The target was a periplasmic heavy metal sensor from unclassified Gemmatimonadota, possibly a single domain of it.

Target sequence: MKRFLFVMLLALVSPALAAQTPADTSGDAEAEQLRQQIRERWNARVRQDLNLSDDQAAKLQGTEQKFTQQRVELAQRQRTVNEALRGQLQPGVAANSDSVRRLMDARDRNRTALAEIERNENREVSGYLTPVQQARYQMMREQLRRRIQEIREQRRRRSEMMGPRRAPRRPREAKPPRRRP

Starting binder sequence: EDEDDIAALALDILQEVAKKAKEEDGDGLSDEDLLLLVYVFDFIFGDPNFSKYLSKETRDEFISLLKKILAK

Folding the sequences together gives this model.
């Protein structure tokens, strides 16, 4: 009876299965390539739908990159403020009134800063788009906001119908909870 | 958690766009769908902290959905 010895040798051949994928870097280059493809398609579609010249299209790409970066940074700041407010208002926590006041003021300043970003972007765009081109561009951006709000509302309704929150498709293991601004 | 909400929102957006791309003729993405994809990348994949918190499996799912969408 020598077949069990052969089976044990197969069980010892698994060191390659322990290879860890660096979750923070695997697929980063591929995601960046896909991001570039999406931006290229968007740039081509906006050029077509607004009938932009090559010069107008190039300027709009630069404007979008600049102000999108400002919006992303502002959204990150607002997320930090909202998380801190949630922490002060947890059950069983003695909220600090001065901290809550400062956080509410910071949230209001961030809302004002968002409006300023939009005004600055509109002013920059008006330097090279015609009023009709600019109005069409703004309508596209408004439609995006409404659609995102609709998707969020649909998600909330599904969550309420299914009971407690469903785990997102993102796994929870290996998540490093280092949240220091 | 904010990151859980954002990740689930992004997957819902990608799945909706992928479904529409399959059901419509293959002429490409609507202006709204392209804007949704730009939003996903600008706010979700452009945040280095978001990428740090994704598992390989979740990141692979996002990439797979995007490839299906862009194959049109």
């Amino acid at each position: 009876m020598k077949r069990f010895l052969f089976v044990m040798l197969l069980a010892l051949v698994s060191p390659a299965l322990a290879a860890q994928t660096p979750a923070d870097t695997s697929g980063d280059a591929e995601a960046e390539q896909l991001r570039q493809q999406i931006r290229e398609r968007w740039n081509a579609r906006v050029r077509q739908d607004l009938n932009l010249s090559d010069d107008q299209a190039a300027k709009l790409q630069g404007t979008e990159q600049k102000f999108t970066q400002q919006r992303v940074e502002l959204a990150q700041r607002q997320r930090t403020v909202n998380e801190a407010l949630r922490g002060q208002l947890q059950p069983g926590v003695a909220a600090n009134s001065d901290s809550v006041r400062r956080l509410m003021d910071a949230r209001d300043r961030n809302r004002t800063a968002l409006a300023e970003i939009e005004r600055n972007e509109n002013r920059e765009v008006s330097g090279y788009l015609t009023p009709v081109q600019q109005a069409r561009y703004q309508m596209m951006r408004e439609q995006l906001r409404r659609r995102i709000q609709e998707i969020r509302e649909q998600r909330r309704r599904r969550s309420e119908m299914m009971g407690p929150r469903r785990a997102p498709r993102r796994p929870r293991e290996a998540k490093p909870p280092r949240r220091r601004p | 958690e904010d990151e859980d909400d954002i990740a689930a929102l992004a997957l819902d957006i990608l799945q909706e766009v992928a479904k529409k791309a399959k059901e419509e003729d293959g002429d490409g993405l609507s202006d709204e769908d392209l804007l949704l994809l730009v939003y996903v990348f600008d706010f979700i994949f452009g945040d280095p902290n978001f990428s740090k918190y994704l598992s390989k499996e979740t990141r692979d799912e996002f990439i797979s959905l995007l490839k299906k969408i862009l194959a049109k």

All structures and binding changes described here were predicted by a computational model, not observed.

## Mutant 1: D47K, T58Y

D47K with T58Y left predicted binding about unchanged from the starting design, which remained the reference. In a binder loop, Asp47 had formed a hydrogen bond with target Gln76 and a salt bridge with Arg79. Lys47 lost both and lay near the like-charged target Arg35. The binder shifted, and its Phe50 and Ser51 made new contacts that may have compensated. Position 58 had no steady contact either way.

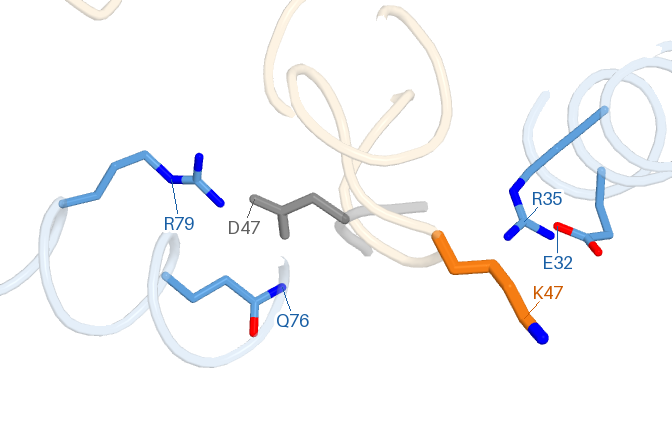
D47K with target Glu32, Arg35, Gln76 and Arg79, showing the old side chain in gray, the new in orange and target residues in blue. The close-ups each come from a single predicted structure, whose polar contacts are dashed; the discussion ignores those that don't recur across predictions.

## Mutant 2: L29M, L70K

The L29M and L70K mutant was predicted to bind worse. Binder loop residue 29 kept its backbone hydrogen bond to target Arg45. In helix 4, Leu70 had rested against target Leu34, Gln37, Ile38 and Arg41, with a backbone hydrogen bond to the last. Lys70 reached only Leu34 and Gln37. A positive charge probably suited this partly hydrophobic, arginine-flanked patch poorly, though it was not tested alone.

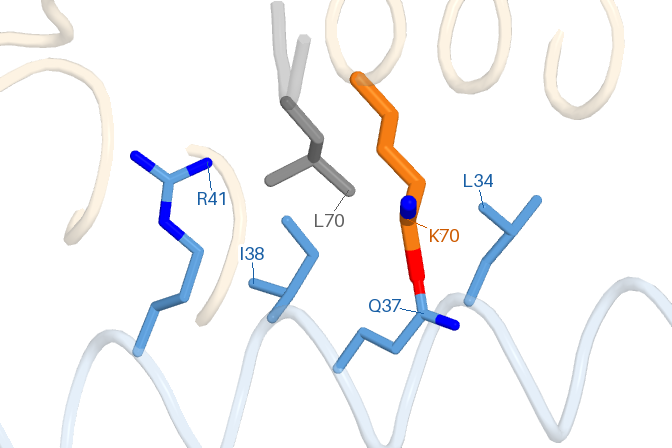
L70K beside target Leu34, Gln37, Ile38 and Arg41.

## Mutant 3: E3Q, A8L, E16D, L70Y

Together, E3Q, A8L, E16D and L70Y greatly reduced predicted binding. In binder helix 1, Gln3 grazed target Asn82, Leu8 gained a backbone hydrogen bond to Arg155, and Asp16 preserved the salt bridge to Arg147. Tyr70 hydrogen-bonded to the backbone of target Ile38 but lost Leu34, Gln37 and the hydrogen bond to Arg41. The ring may have fitted less well than leucine, but four substitutions and a shifted pose left the cause uncertain.

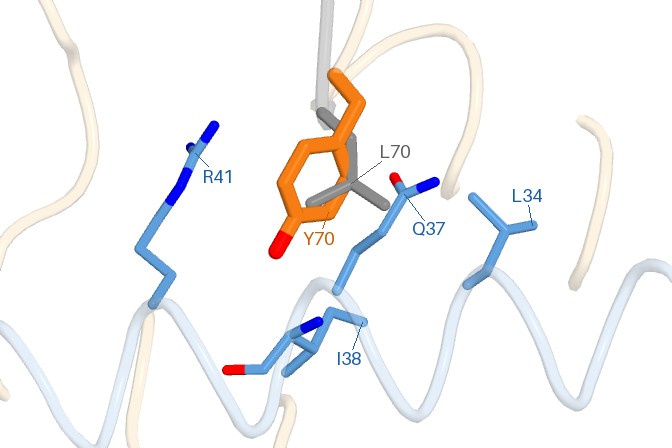
L70Y with target Leu34, Gln37, Ile38 and Arg41.

## Mutant 4: L9F, E32W, K52L, S55I

Combining L9F, E32W, K52L and S55I gave a mutant that underperformed in silico. In binder helix 1, Phe9 added target Ile148 and Arg155 to leucine's contacts with Ile151 and Arg152. In helix 2, Glu32 had lain along target Arg147 and formed a salt bridge with it, whereas Trp32 touched only Gln143. Positions 52 and 55 made no lasting contact. Losing all contact between position 32 and Arg147 was a plausible cost.

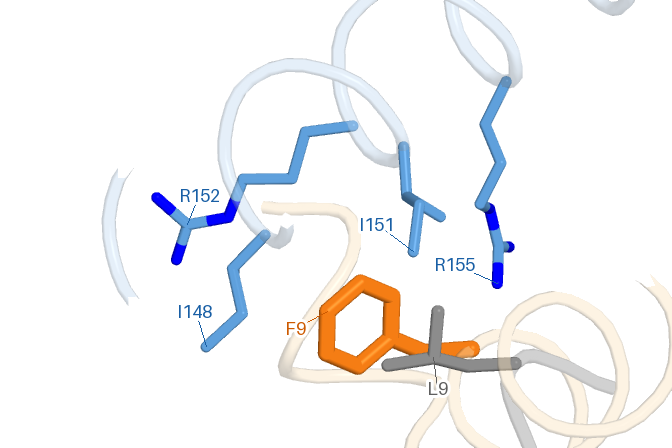
L9F among target Ile148, Ile151, Arg152 and Arg155.

## Mutant 5: L29D, D31K, L37Y, K72Y

The predicted effect of L29D, D31K, L37Y and K72Y was strongly negative. The model could not place this binder reliably, so its contacts were unknown. In the reference, binder Leu29 and Asp31 had both engaged target Arg45, Leu37 had touched Ile38, and Lys72 had no steady partner. Lys31 might have repelled Arg45, or Tyr37 crowded Ile38, but neither idea could be checked.

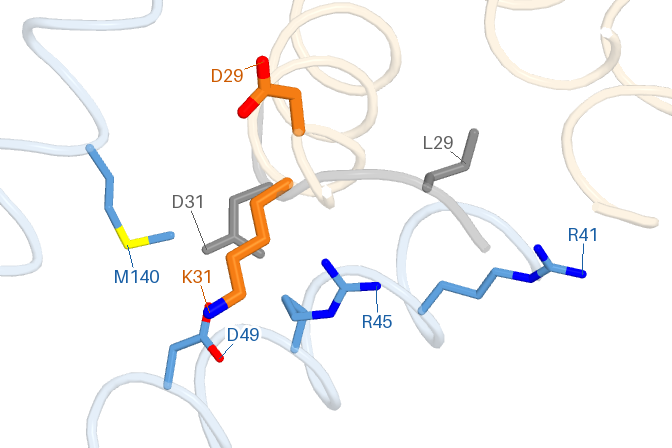
D31K and L29D laid onto the reference pose, with target Arg41, Arg45, Asp49 and Met140.

## Mutant 6: D47H

D47H made little difference to predicted binding. The binder's His47 still touched and hydrogen-bonded to target Gln76, but gave up the salt bridge to Arg79. As with Lys47, the pose shifted without a clear penalty, suggesting that this salt bridge was dispensable.

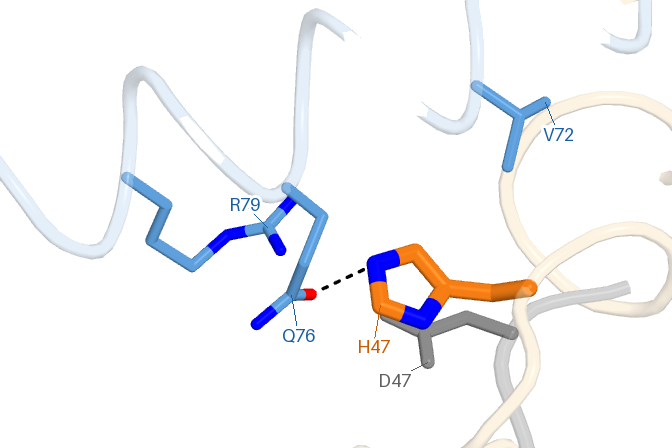
D47H near target Val72, Gln76 and Arg79.

## Mutant 7: L35Q

L35Q was predicted to bind better and became the reference. In binder helix 2, Leu35 had contacted target Trp42, Met140 and Leu144, and Gln35 kept only Trp42 and Leu144. As the pose shifted, binder Phe45 gained target Ala31 and binder Phe43 lost Arg71. A polar residue would not ordinarily be favored on such a hydrophobic patch, and the contacts did not explain the gain.

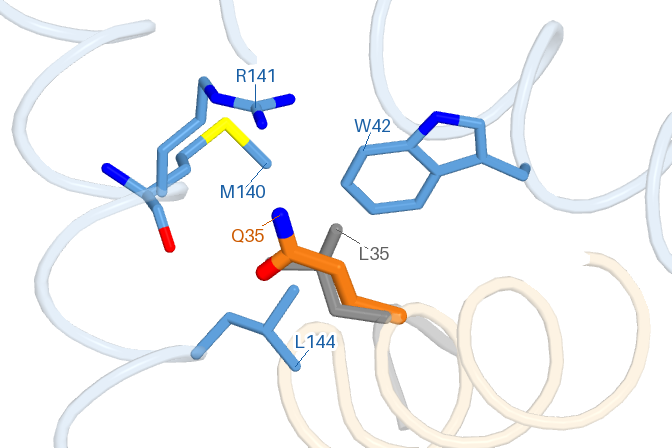
L35Q with target Trp42, Met140, Arg141 and Leu144.

## Mutant 8: A8G, D31A, E32L, I63L

With A8G, D31A, E32L and I63L, predicted binding improved, and all four were carried into the new reference. In binder helix 2, Ala31 stayed against target Arg45, giving up a salt bridge but also removing a negative charge near target Asp49. Leu32 traded its salt bridge with target Arg147 for packing across Gln143, Leu144 and Arg147. Long polar side chains have nonpolar stems on which a leucine can rest.

Binder Gly8 made a backbone hydrogen bond to target Arg155, and position 63 moved from target Glu30 to Ala31. Binder Gln35 now touched target Met140 and hydrogen-bonded to its backbone. Less repulsion and broader packing may both have helped, but no substitution could be credited individually.

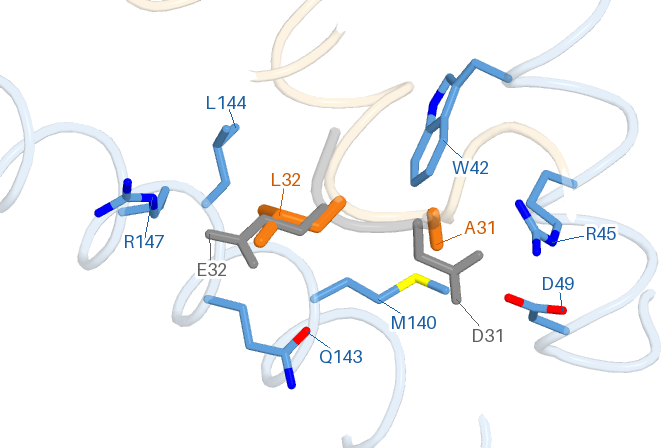
D31A and E32L with target Trp42, Arg45, Asp49, Met140, Gln143, Leu144 and Arg147.

## Mutant 9: V38L

V38L performed about like the reference in silico and was not kept. In binder helix 2, Val38 had touched target Trp42, and the longer leucine also reached Ile38 and Arg39. There seemed to be room for a larger aliphatic side chain, but no reward for it.

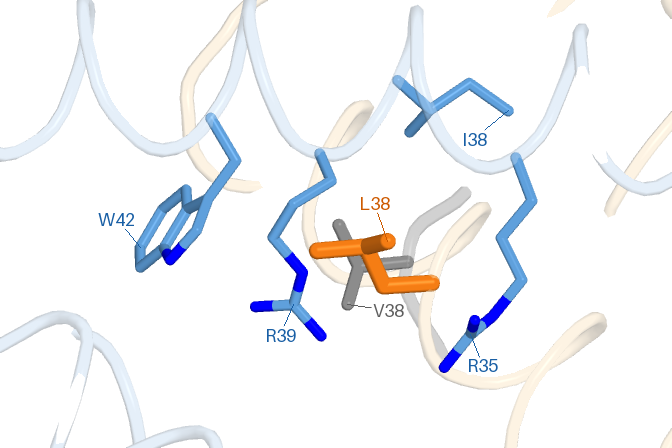
V38L beside target Arg35, Ile38, Arg39 and Trp42.

## Mutant 10: N49D

The predicted effect of N49D was neutral. Neither asparagine nor aspartate at this position in binder helix 3 held a contact with the target, so the added charge apparently found no partner.

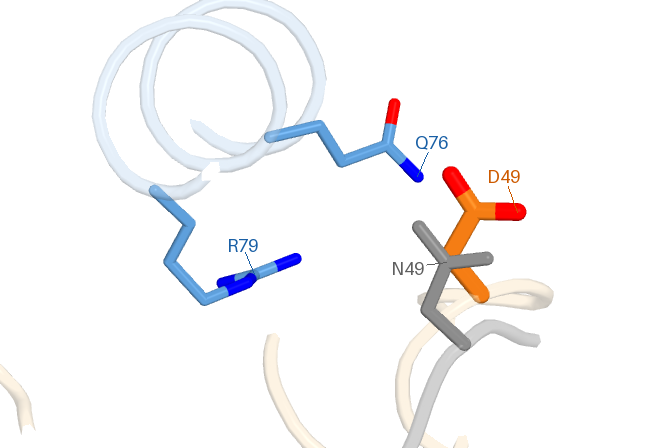
N49D with target Gln76 and Arg79.

## Mutant 11: D42S, K56R

Predicted binding was essentially unchanged by D42S and K56R. In binder helix 2, Asp42 had formed a salt bridge with target Arg39 and rested on Thr68, while Ser42 only brushed Thr68 and Val72. Position 56 had no steady target contact. This salt bridge also appeared to contribute little, perhaps because charged groups give up favorable contacts with water in order to pair.

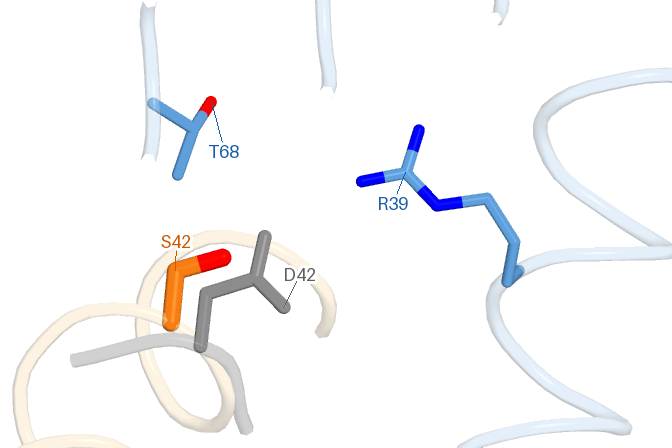
D42S near target Arg39 and Thr68.

## Mutant 12: Q35M

Q35M was predicted to bind about as well as the reference. The binder's Met35 kept target Trp42, Met140 and Leu144 and added Arg141, but could not make glutamine's hydrogen bond to the Met140 backbone. The extra packing may have offset that loss, or the bond may have mattered little.

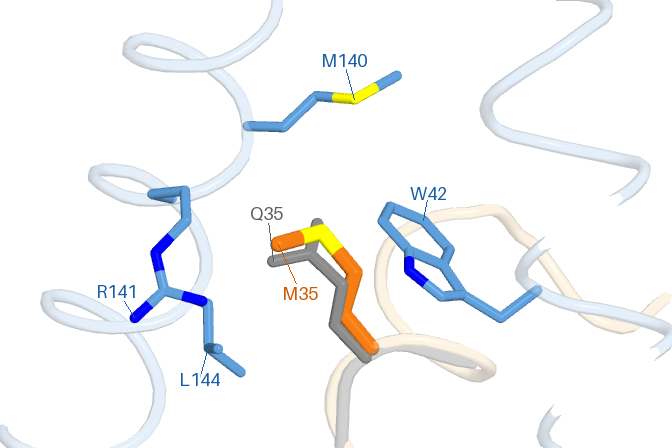
Q35M among target Trp42, Met140, Arg141 and Leu144.

## Mutant 13: E16D, L34Q, Q35L, S51D

E16D, L34Q, Q35L and S51D together had no clear effect on predicted binding. Binder Asp16 kept the salt bridge to target Arg147 and touched Ile151, while Asp51 had no regular partner. Gln34 stayed against target Arg41 and Arg45, replacing leucine's packing on Trp42 with a hydrogen bond to its backbone. Leu35 covered target Trp42, Met140 and Leu144 without a hydrogen bond. Glutamine's earlier advantage at 35 may therefore have depended on context, or its loss was masked by the other substitutions.

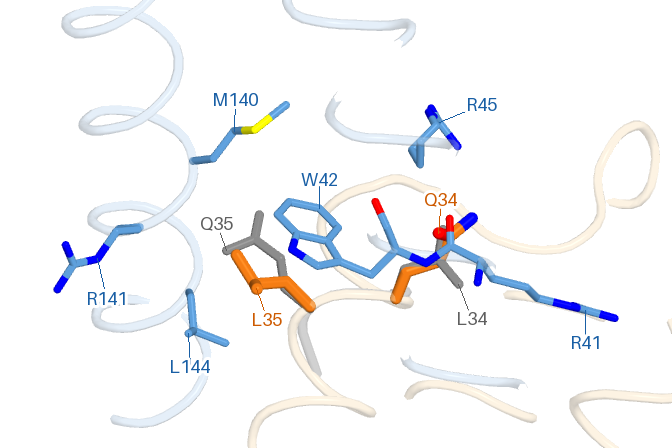
Q35L and L34Q with target Arg41, Trp42, Arg45, Met140, Arg141 and Leu144.

## Mutant 14: L9F

On its own, L9F left predicted binding roughly level. The binder's Phe9 kept target Ile151, Arg152 and Arg155 and added Ile148, which binder Leu36 now also touched. The ring was tolerated, suggesting that the decline in mutant 4 came from its other substitutions, although the reference had changed since then.

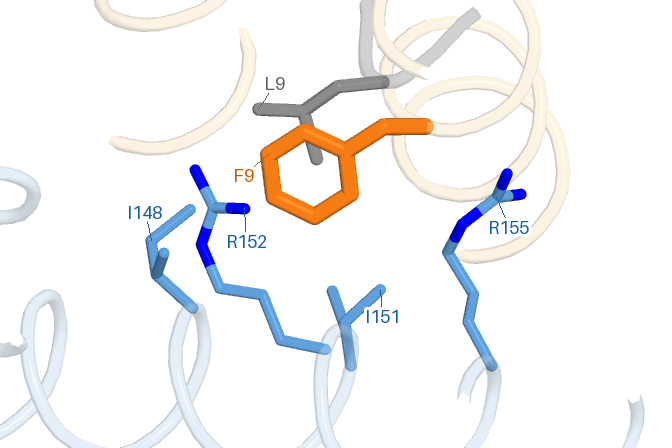
L9F against target Ile148, Ile151, Arg152 and Arg155.

## Mutant 15: L29E, Y39M

The L29E and Y39M pair underperformed in silico. Binder Glu29 kept the backbone hydrogen bond to target Arg45 and added a salt bridge to Arg41. Met39, like the tyrosine, touched target Ile148. Nearby, binder Gln35 lost its hydrogen bond to target Met140, and binder Leu36 lost Arg147. Either substitution could have disturbed the seating of helix 2, and the new salt bridge did not prevent the decline.

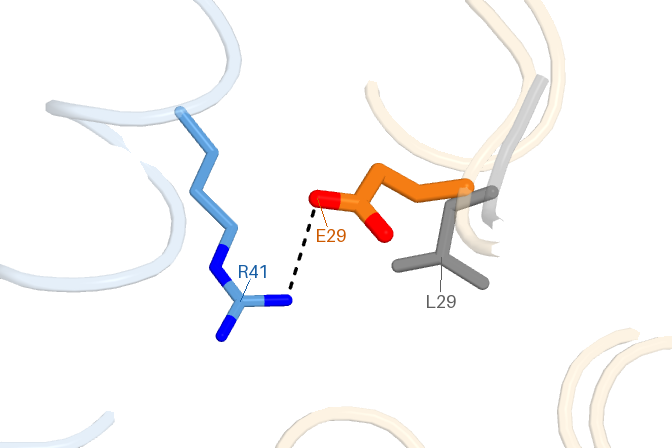
L29E beside target Arg41.

## Mutant 16: I13N, S30D

I13N with S30D reduced predicted binding. In binder helix 1, Asn13 still touched target Ile151, but put a polar amide against a hydrocarbon side chain where isoleucine had been a natural match. Loop residue 30 only grazed target Arg45, before and after. Binder Leu70 also lost target Leu34, while binder Leu63 gained it. The mismatch at 13 was a plausible cause, though it was not isolated.

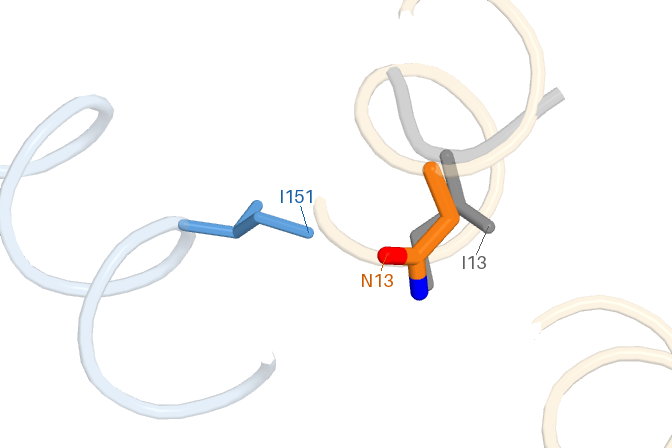
I13N against target Ile151.

## Mutant 17: E3P, F41A

The mutant carrying E3P and F41A outperformed the reference in silico and replaced it. Near the binder's N-terminus, Pro3 made only glancing contact with target Arg79 and Glu83, much as glutamate had with Arg79. In helix 2, Phe41 had pressed on target Ala31 and Arg35, whereas Ala41 just brushed Arg35 and Ile38. Binder Phe45 gained target Arg35, and binder Arg59 formed a salt bridge with target Asp24. Removing the ring may have let these neighbors settle against the target, but the proline could also have contributed.

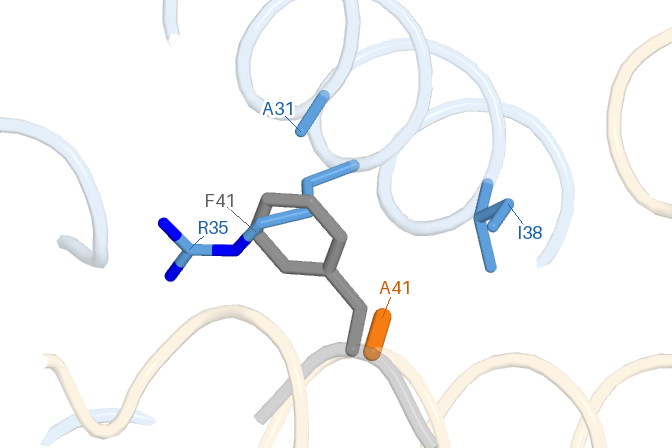
F41A with target Ala31, Arg35 and Ile38.

## Mutant 18: A31E, L34Q

A31E and L34Q were predicted to bind much like the reference and were not kept. Binder position 31 moved from target Arg45 to Met140, forming no salt bridge. Gln34 kept target Arg45 but lost Arg41 and Trp42, and binder Leu37 lost target Ile38. The contacts did not explain why these losses cost so little.

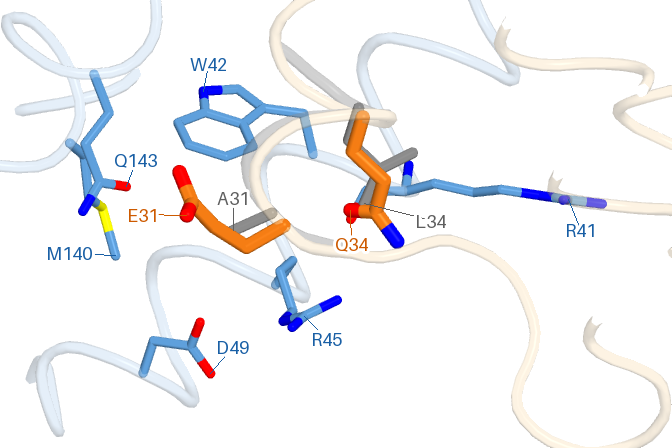
A31E and L34Q with target Arg41, Trp42, Arg45, Asp49, Met140 and Gln143.

## Final design and the target's preferences

Mutant 17 was the best design overall. It carried E3P, A8G, D31A, E32L, L35Q, F41A and I63L, had a confidently modelled interface, and was predicted to bind far better than the starting design.

Final binder sequence: EDPDDIAGLALDILQEVAKKAKEEDGDGLSALDLQLLVYVADFIFGDPNFSKYLSKETRDEFLSLLKKILAK

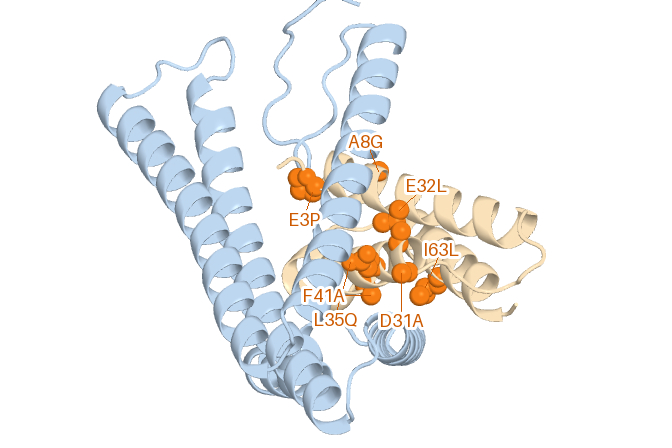
The final complex, with the target in pale blue, the binder in pale orange and side chains that differ from the start as orange spheres.

The predictions favored a largely nonpolar helix 2 laid across target Ile38, Trp42, Met140, Leu144 and Ile148. Binder Leu32, Leu34, Gln35, Leu36, Leu37, Val38 and Tyr39 formed this center. Position 35 accepted glutamine, methionine or leucine in the later designs, 38 accepted valine or leucine, and 34 tolerated glutamine. Alanine at 31 and 41 and leucine at 32 were favored as parts of combinations.

On the flanks, the predictions favored hydrophobic residues facing target Ile151, with leucine or phenylalanine at binder position 9 and isoleucine at 13. They also favored Leu70 against target Leu34, Ile38 and Arg41. Binder Asp5, Asp12 and Glu16 complemented target Arg155, Arg158 and Arg147, although removing those charges was never tested. The salt bridges from binder positions 42 and 47 appeared optional.

The substitutions to avoid, each seen only in combinations predicted to bind worse, included lysine or tyrosine at 70, asparagine at 13, tryptophan at 32, lysine at 31, tyrosine at 37, methionine at 39 and acidic residues at 29. Extra contacts or salt bridges did not by themselves reliably improve predicted binding.